# Mutating a minibinder against a MarR-type protein

The target is an HTH marR-type domain-containing protein from an Ignavibacteriota bacterium.

Target sequence: MNTPTSKQQAKNVAELTCKLARACVKKETSFASLFNLTPTELRCLRMFSKKTTVSIKEMINELEISAGRVTHILTSLEDKKYITKRVDKKDKRNHLVDLTSESKVFIDELTEKHIELNQNILNKITSDERKLITKVLTRLIDELEQWNKLNKEKLTK

Starting binder: SNEERIKLLEEAIKKDDIDKIVEILRKASKGRDNEEGVRLFFKILIIILRGMSSESLIKVIKEYRKDQ

Predicted complex (target, then binder):
């Protein structure tokens, strides 16, 4: 038995989280388009912010996407001259990805500008509000992750 | 010619000429047929990232998407 306030809060939070997710995707798509990139290609390139070589295994784990999708993304990035692929000579099943010399400086500048852009969005929200948002979102994400971990069947009888 | 395009870009950034910046960026993106074109594209991107405020960059993003 739910009170009207609890039911309304659940509805509002669900709607706002979906709207936030769509807004974030739109922002990332817009930013990436300047560089002839998709949002996922951009996420892949940001893995090189502190290193020039990444394994395909690391990409699959970090990006949480299939091996087939990673391979497709890397082919696109190689065609665009952002990266090159090579086989690890010690283990021919291990594939490594290097930034091109042309893209290295660009990736560093991109990383810094991306942070700056996000800071500008947050500057229109007060410091107290940013702290509250961080706290509330962290707790919500933790609860959703626990829910997902505990098994989807618990929500059915 | 590449040096002239870079000078035009730098002038456009100084003047906050969004339309000109977008025009230069579109041409550079289309000109990536060879290694020289790719290097120019990356150089133009780096100049934009270093030289533009986030406010102006948002305007470039908005204008860039209108025709693409």
């Amino acid at each position: 038995m739910n009170t009207p306030t609890s039911k309304q809060q659940a509805k509002n939070v669900a709607e706002l989280t979906c709207k936030l997710a769509r807004a974030c995707v739109k922002k990332e798509t817009s930013f990436a388009s300047l560089f002839n990139l998709t949002p996922t290609e951009l996420r892949c390139l940001r893995m090189f912010s502190k290193k020039t070589t990444v394994s395909i295994k690391e990409m699959i784990n970090e990006l949480e996407i299939s091996a087939g999708r990673v391979t497709h993304i890397l082919t696109s990035l190689e065609d665009k001259k952002y990266i090159t692929k090579r086989v690890d000579k010690k283990d021919k099943r291990n594939h490594l990805v290097d930034l091109t010399s042309e893209s290295k400086v660009f990736i560093d500048e991109l990383t810094e500008k991306h942070i700056e852009l996000n800071q500008n969005i947050l500057n229109k929200i007060t410091s107290d509000e940013r702290k509250l948002i961080t706290k509330v979102l962290t707790r919500l994400i933790d609860e959703l992750e626990q829910w997902n971990k505990l098994n989807k069947e618990k929500l059915t009888k | 010619s590449n040096e002239e395009r870079i000078k035009l870009l730098e002038e456009a950034i100084k003047k906050d000429d969004i339309d000109k910046i977008v025009e230069i960026l579109r041409k550079a993106s289309k000109g990536r047929d060879n290694e020289e074109g790719v290097r120019l594209f990356f150089k133009i991107l780096i100049i934009i990232l270093r030289g533009m405020s986030s406010e102006s960059l948002i305007k470039v993003i908005k204008e860039y998407r209108k025709d693409q």

Every structure and binding outcome here is predicted from a computed model of the interface, not measured.

## Design 1

Binder R50, on helix 3, forms a salt bridge with target E109. What does R50→Y do?

Prediction: Binding is greatly reduced in silico, and the starting design remains the incumbent. The mutant cannot be placed reliably on the target. A likely cause is that neutral tyrosine cannot replace the charge pairing.

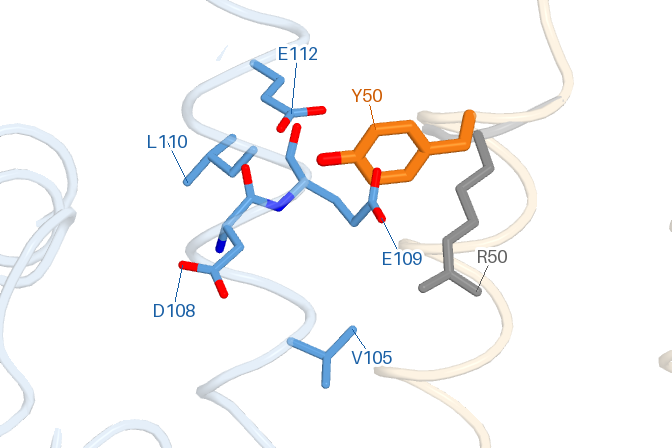
R50→Y overlaid on the earlier pose, with the old side chain gray, the new one orange and target residues, including E109, blue. Each close-up shows one of several predicted models, with close polar atoms joined by dashes; the discussion ignores those that don't recur across predictions.

## Design 2

Binder F41, on helix 3, only grazes target L34, F35, N36 and Y82. How does F41→Y fare?

Prediction: Modelled binding is improved, making this the incumbent. Y41 hydrogen-bonds to target N36 and the F35 backbone, while binder S29 and Y64 also gain bonds to N36. The added hydroxyl appears to turn a loose contact into a polar anchor.

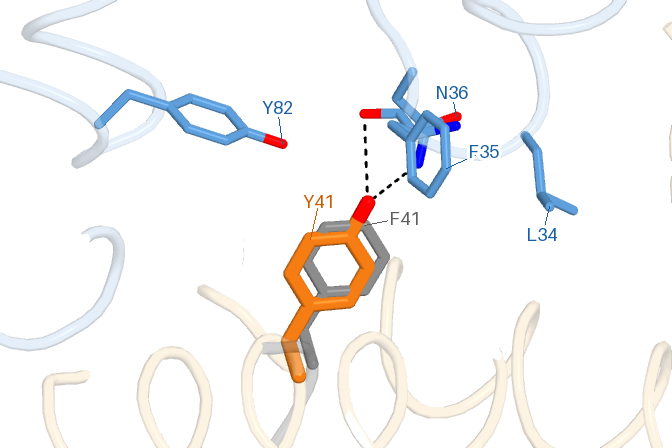
F41→Y beside target L34, F35, N36 and Y82.

## Design 3

Binder Y41 bonds to target F35 and N36, and binder F42 lies against target K81, Y82, E102, S103 and F106. Binder E63 has no stable contact. What follows from Y41→M + F42→M + E63→R?

Prediction: Predicted affinity falls sharply. M41 and R63 make no lasting contact, M42 loses target K81 and F106, and the bonds to target N36 vanish. Losing the hydroxyl plausibly contributes, though no mutation is isolated.

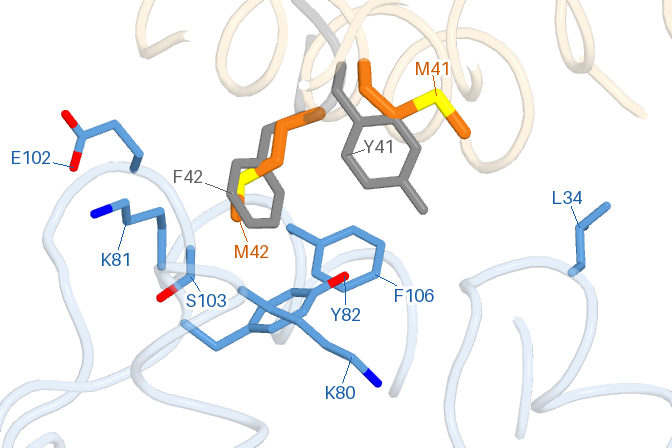
Y41→M + F42→M near target L34, K81, Y82, E102 and F106.

## Design 4

On helix 3, binder V38 touches target K81, and F42 covers the target patch around Y82 and F106. On helix 4, S54 hydrogen-bonds to target E116 and N120. What about V38→F + F42→L + S54→V?

Prediction: This design outperforms the incumbent in silico and replaces it. F38 meets target K81 and Y82, L42 meets target Y82, E102 and F106, and V54 rests on target E116, L117 and N120. Binder R39 gains a salt bridge to target E102. Broader nonpolar packing may explain the gain, but the credit cannot be divided.

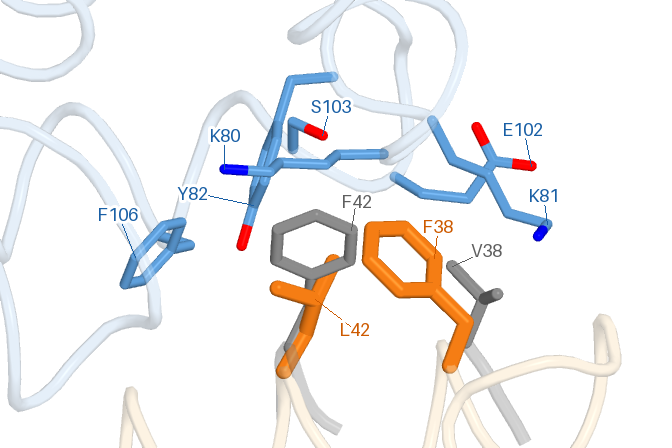
V38→F + F42→L with target K81, Y82, E102 and F106.

## Design 5

Binder L57, on helix 4, sits against target L34 and K113. What is the effect of L57→H?

Prediction: Predicted binding is much weaker. H57 keeps target K113 but loses L34, suggesting that a polar ring is a poor partner for that leucine.

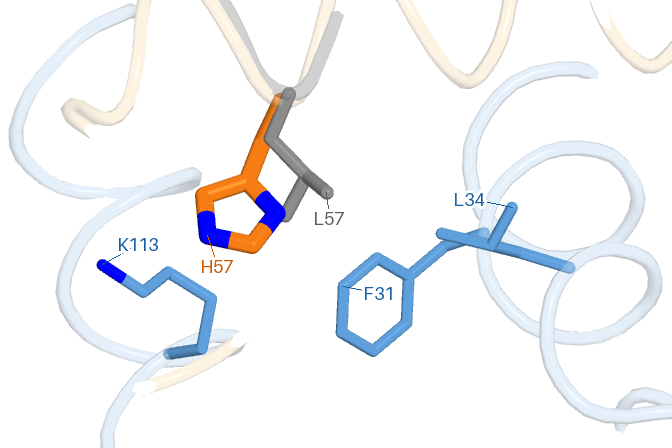
L57→H among target F31, L34 and K113.

## Design 6

Binder S29, on helix 2, hydrogen-bonds to target N36. How does S29→Q compare?

Prediction: The mutation is predicted to be helpful and joins the incumbent. Q29 packs against target N36, while binder Y41 loses its bond there. Binder R32 leaves N36 to hydrogen-bond with the target K80 backbone. The longer side chain may help through this rearrangement.

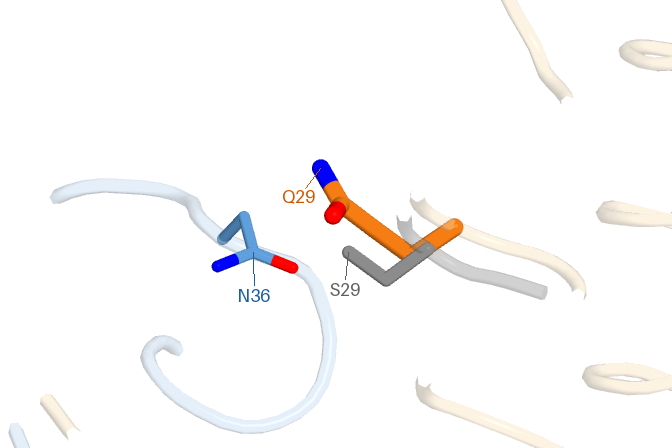
S29→Q next to target N36.

## Design 7

Binder F38 contacts target K81, Y82 and E102. Binder L49, on helix 3, nestles among target F35, F106, E109, L110 and K113, and the binder's terminal Q68 brushes target N36. What does F38→W + L49→Y + Q68→L do?

Prediction: It underperforms badly in silico. W38 trades target E102 for K80, Y49 loses target F106 while reaching F31 and L34, and L68 skims target S33. Binder R32 releases target K80. The larger rings may fit poorly, though their effects are not separated.

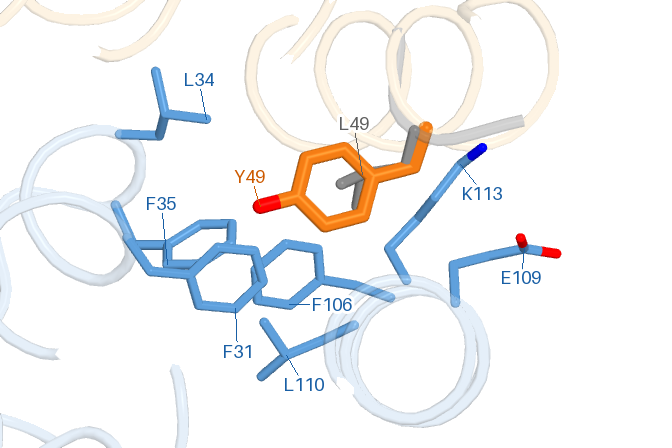
L49→Y amid target F31, L34, F35, F106, L110 and K113.

## Design 8

Binder L25, on helix 2, leans on target L34. What happens with L25→F?

Prediction: Predicted affinity falls. F25 still touches target L34, but binder Q29 and R32 lose contacts with target N36 and K80, respectively. The bulkier ring may displace this stretch of the binder.

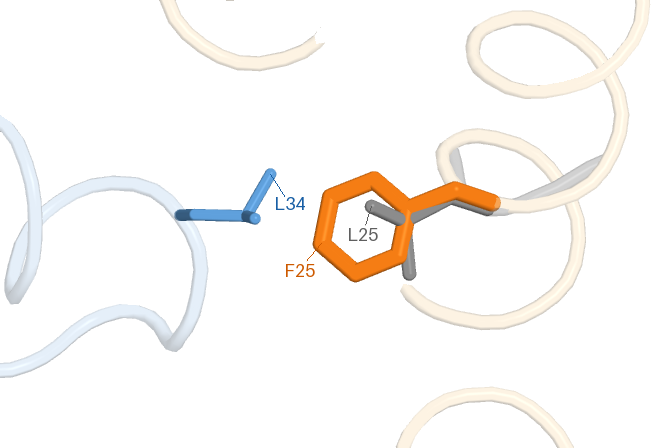
L25→F beside target L34.

## Design 9

Binder I46, on helix 3, packs against target V105 and F106. How does I46→T fare?

Prediction: Modelled binding is essentially unchanged, and the incumbent stays. T46 only skims target V105, F106 and E109, while binder L42 picks up target Y82 and S103. The isoleucine's packing seems dispensable or compensated.

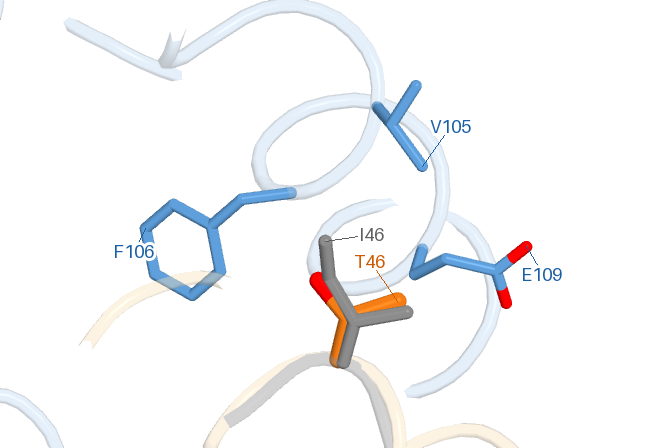
I46→T with target V105, F106 and E109.

## Design 10

Binder L45, on helix 3, touches target F35 and F106. What comes of L45→Y?

Prediction: The mutation is predicted to be harmless, but is not kept. Y45 retains both contacts and adds packing and a backbone hydrogen bond at target L34. Binder L25 loses that same leucine, so gain and loss may cancel.

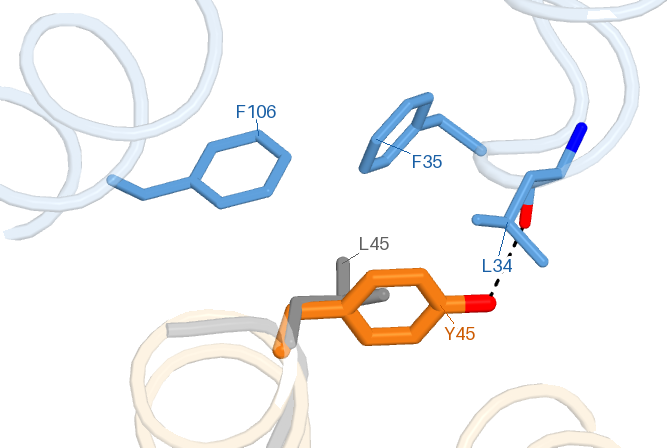
L45→Y near target L34, F35 and F106.

## Design 11

Binder F38 rests on target K81, Y82 and E102, binder I46 touches target V105 and F106, and binder R50 pairs with target E109. What about F38→W + I46→L + R50→H?

Prediction: Predicted binding is far weaker. W38 holds only target K81, L46 adds target E109, and H50 hardly reaches that glutamate. The missing salt bridge is a plausible cause, as in design 1, but the other mutations may contribute.

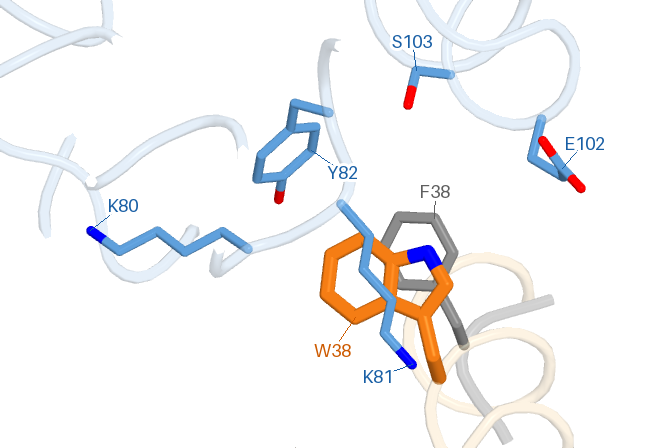
F38→W near target K80, K81, Y82 and E102.

## Design 12

Binder loop residue R32 bonds to the target K80 backbone. Binder L45 meets target F35 and F106, and binder L57 meets target L34 and K113. How does R32→Q + L45→Y + L57→W compare?

Prediction: Computed affinity falls steeply. Q32 loses target K80, and Y45 again bonds to the target L34 backbone. W57 adds target F35, while binder I61 loses target F31. Since Y45 alone is tolerated, suspicion rests on the lost arginine or crowding by tryptophan.

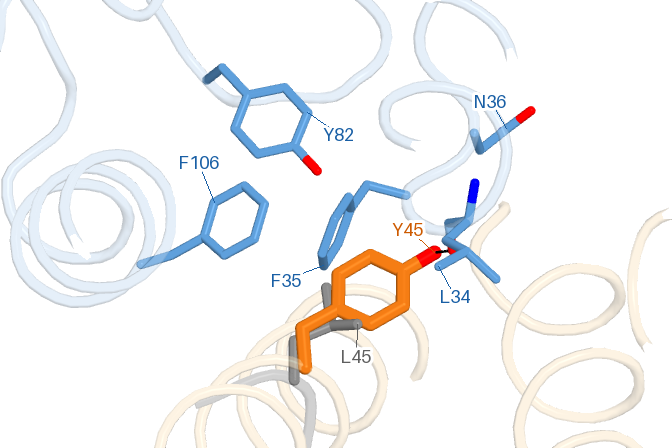
L45→Y with target L34, F35, N36, Y82 and F106.

## Design 13

Binder K7 on helix 1 and E63 on helix 4 lack stable target contacts, while I46 touches target V105 and F106. What does K7→E + I46→T + E63→K do?

Prediction: Predicted binding is about the same, so the incumbent stands. T46 again makes only glancing contact. E7 and K63 do not engage the target, which probably explains why the charge reversals are tolerated.

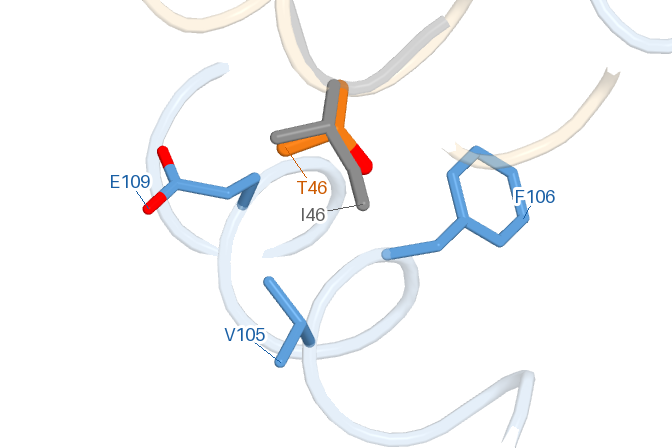
I46→T beside target V105, F106 and E109.

## Design 14

Binder loop residue D33 grazes target K81, and binder F38 covers target K81, Y82 and E102. Binder L49 fills the target site around F35, F106 and L110. What follows from D33→V + F38→Y + L49→V?

Prediction: The combination is predicted to be very harmful. No reliable bound arrangement emerges, so contacts cannot explain the result. Valine might underfill the site at binder position 49, but it is not tested alone.

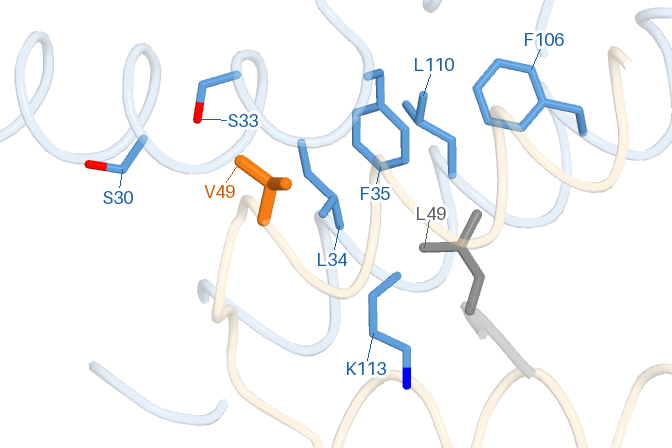
L49→V overlaid on the earlier pose, near target L34, F35, F106, L110 and K113.

## Design 15

Binder L42 contacts target E102 and F106, and the backbone of binder M52 bonds to target K113. On helix 4, I61 lies against target S30, F31 and L34. How does L42→Y + M52→E + I61→Q fare?

Prediction: Modelled binding is greatly reduced. Y42 bonds to the target K80 and K81 backbones, and E52 keeps its backbone bond. Q61 bonds to target S33 but loses S30 and F31. The new hydrogen bonds may not repay the lost nonpolar packing, though no single cause is established.

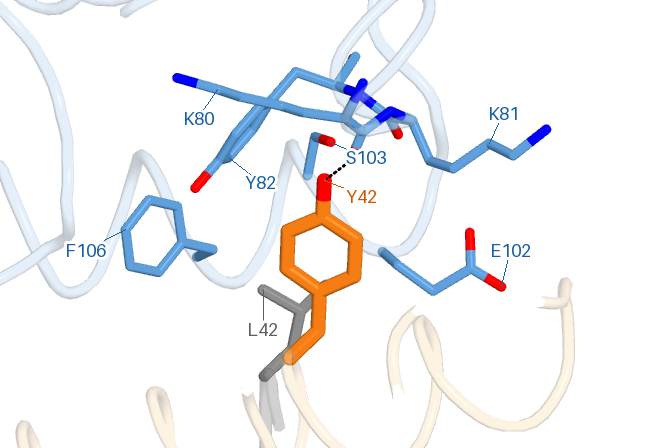
L42→Y among target K80, K81, Y82, E102 and F106.

## Design 16

Binder I58, on helix 4, touches target L117. What is the effect of I58→N?

Prediction: Predicted affinity holds roughly level, and the mutation is not adopted. N58 scarcely reaches target L117, suggesting that this contact contributes little.

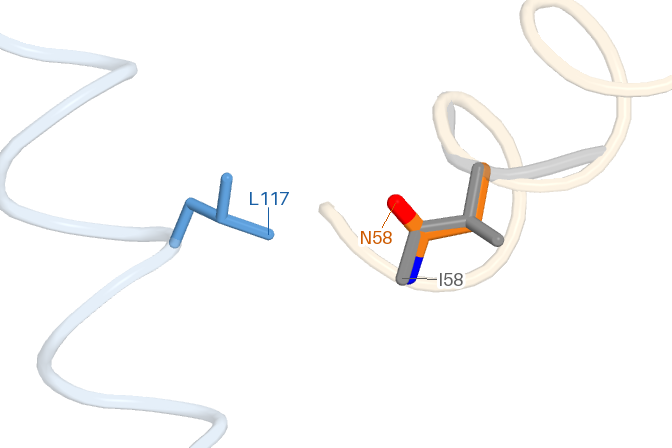
I58→N next to target L117.

## Design 17

Binder F38 spans target K81, Y82 and E102. What happens with F38→L?

Prediction: The design underperforms in silico. L38 reaches only target K81, and binder Y64 loses its hold on target N36. Leucine probably cannot cover the surface that the flat phenyl ring does.

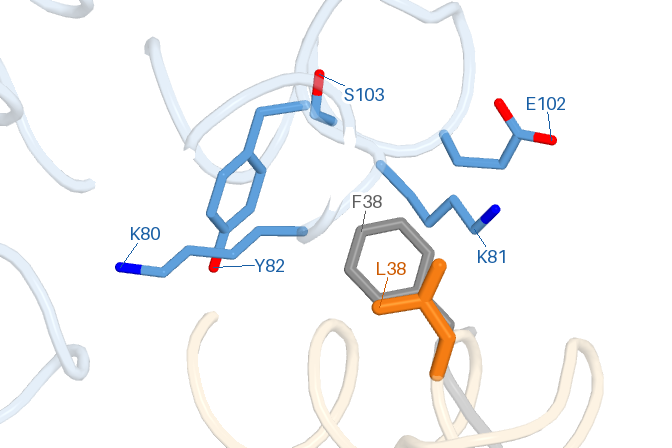
F38→L with target K81, Y82 and E102.

## Design 18

Binder L57 contacts target L34 and K113. How does L57→V compare?

Prediction: Predicted binding is weaker. V57 keeps only target K113. Valine seems too short to reach target L34, although staying nonpolar may explain why it costs less than histidine.

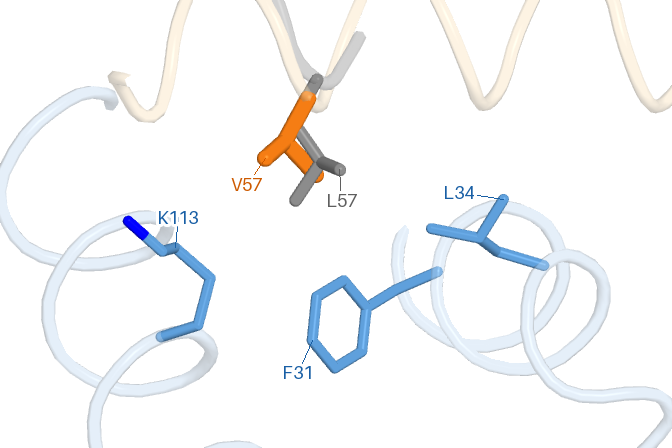
L57→V near target F31, L34 and K113.

## The resulting binder

Design 6 is the best overall, carrying S29→Q + V38→F + F41→Y + F42→L + S54→V. Its predicted binding is much stronger than the starting binder's, and its interface is modelled with confidence.

Final binder: SNEERIKLLEEAIKKDDIDKIVEILRKAQKGRDNEEGFRLYLKILIIILRGMSVESLIKVIKEYRKDQ

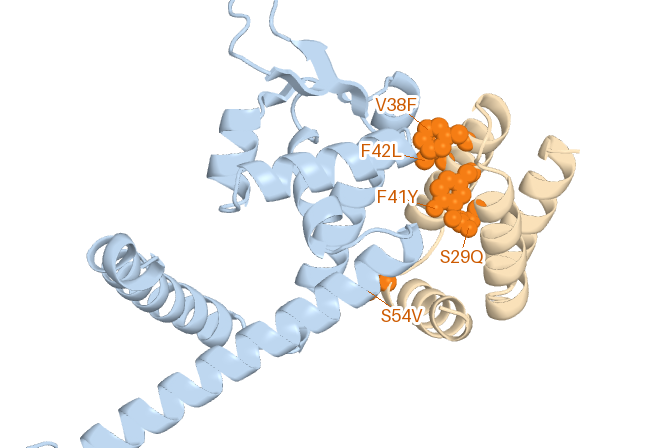
The whole final complex, with the target pale blue, the binder pale orange and side chains that differ from the start as orange spheres.

## What this target wants

The predictions favor a closely fitted nonpolar face on binder helices 3 and 4. Binder L45 and L49 meet target F35 and F106, while binder L57 and I61 meet target L34. Leucine is the best residue tried at binder position 57, as is phenylalanine at 38. Support for binder L42, L49, V54 and I61 comes only from contacts and combined mutations.

Around that face, the predictions favor binder R50 opposite target E109, and binder Y41 and Q29 near target N36. Binder positions 45, 46 and 58 tolerate tyrosine, threonine and asparagine, respectively.

On the binder, the models argue against removing the charge at 50, placing a short or polar residue at 57, shrinking 38 or enlarging 25. Tryptophan at 38 or 57 also warrants caution, since it appears only in combinations with much weaker predicted binding.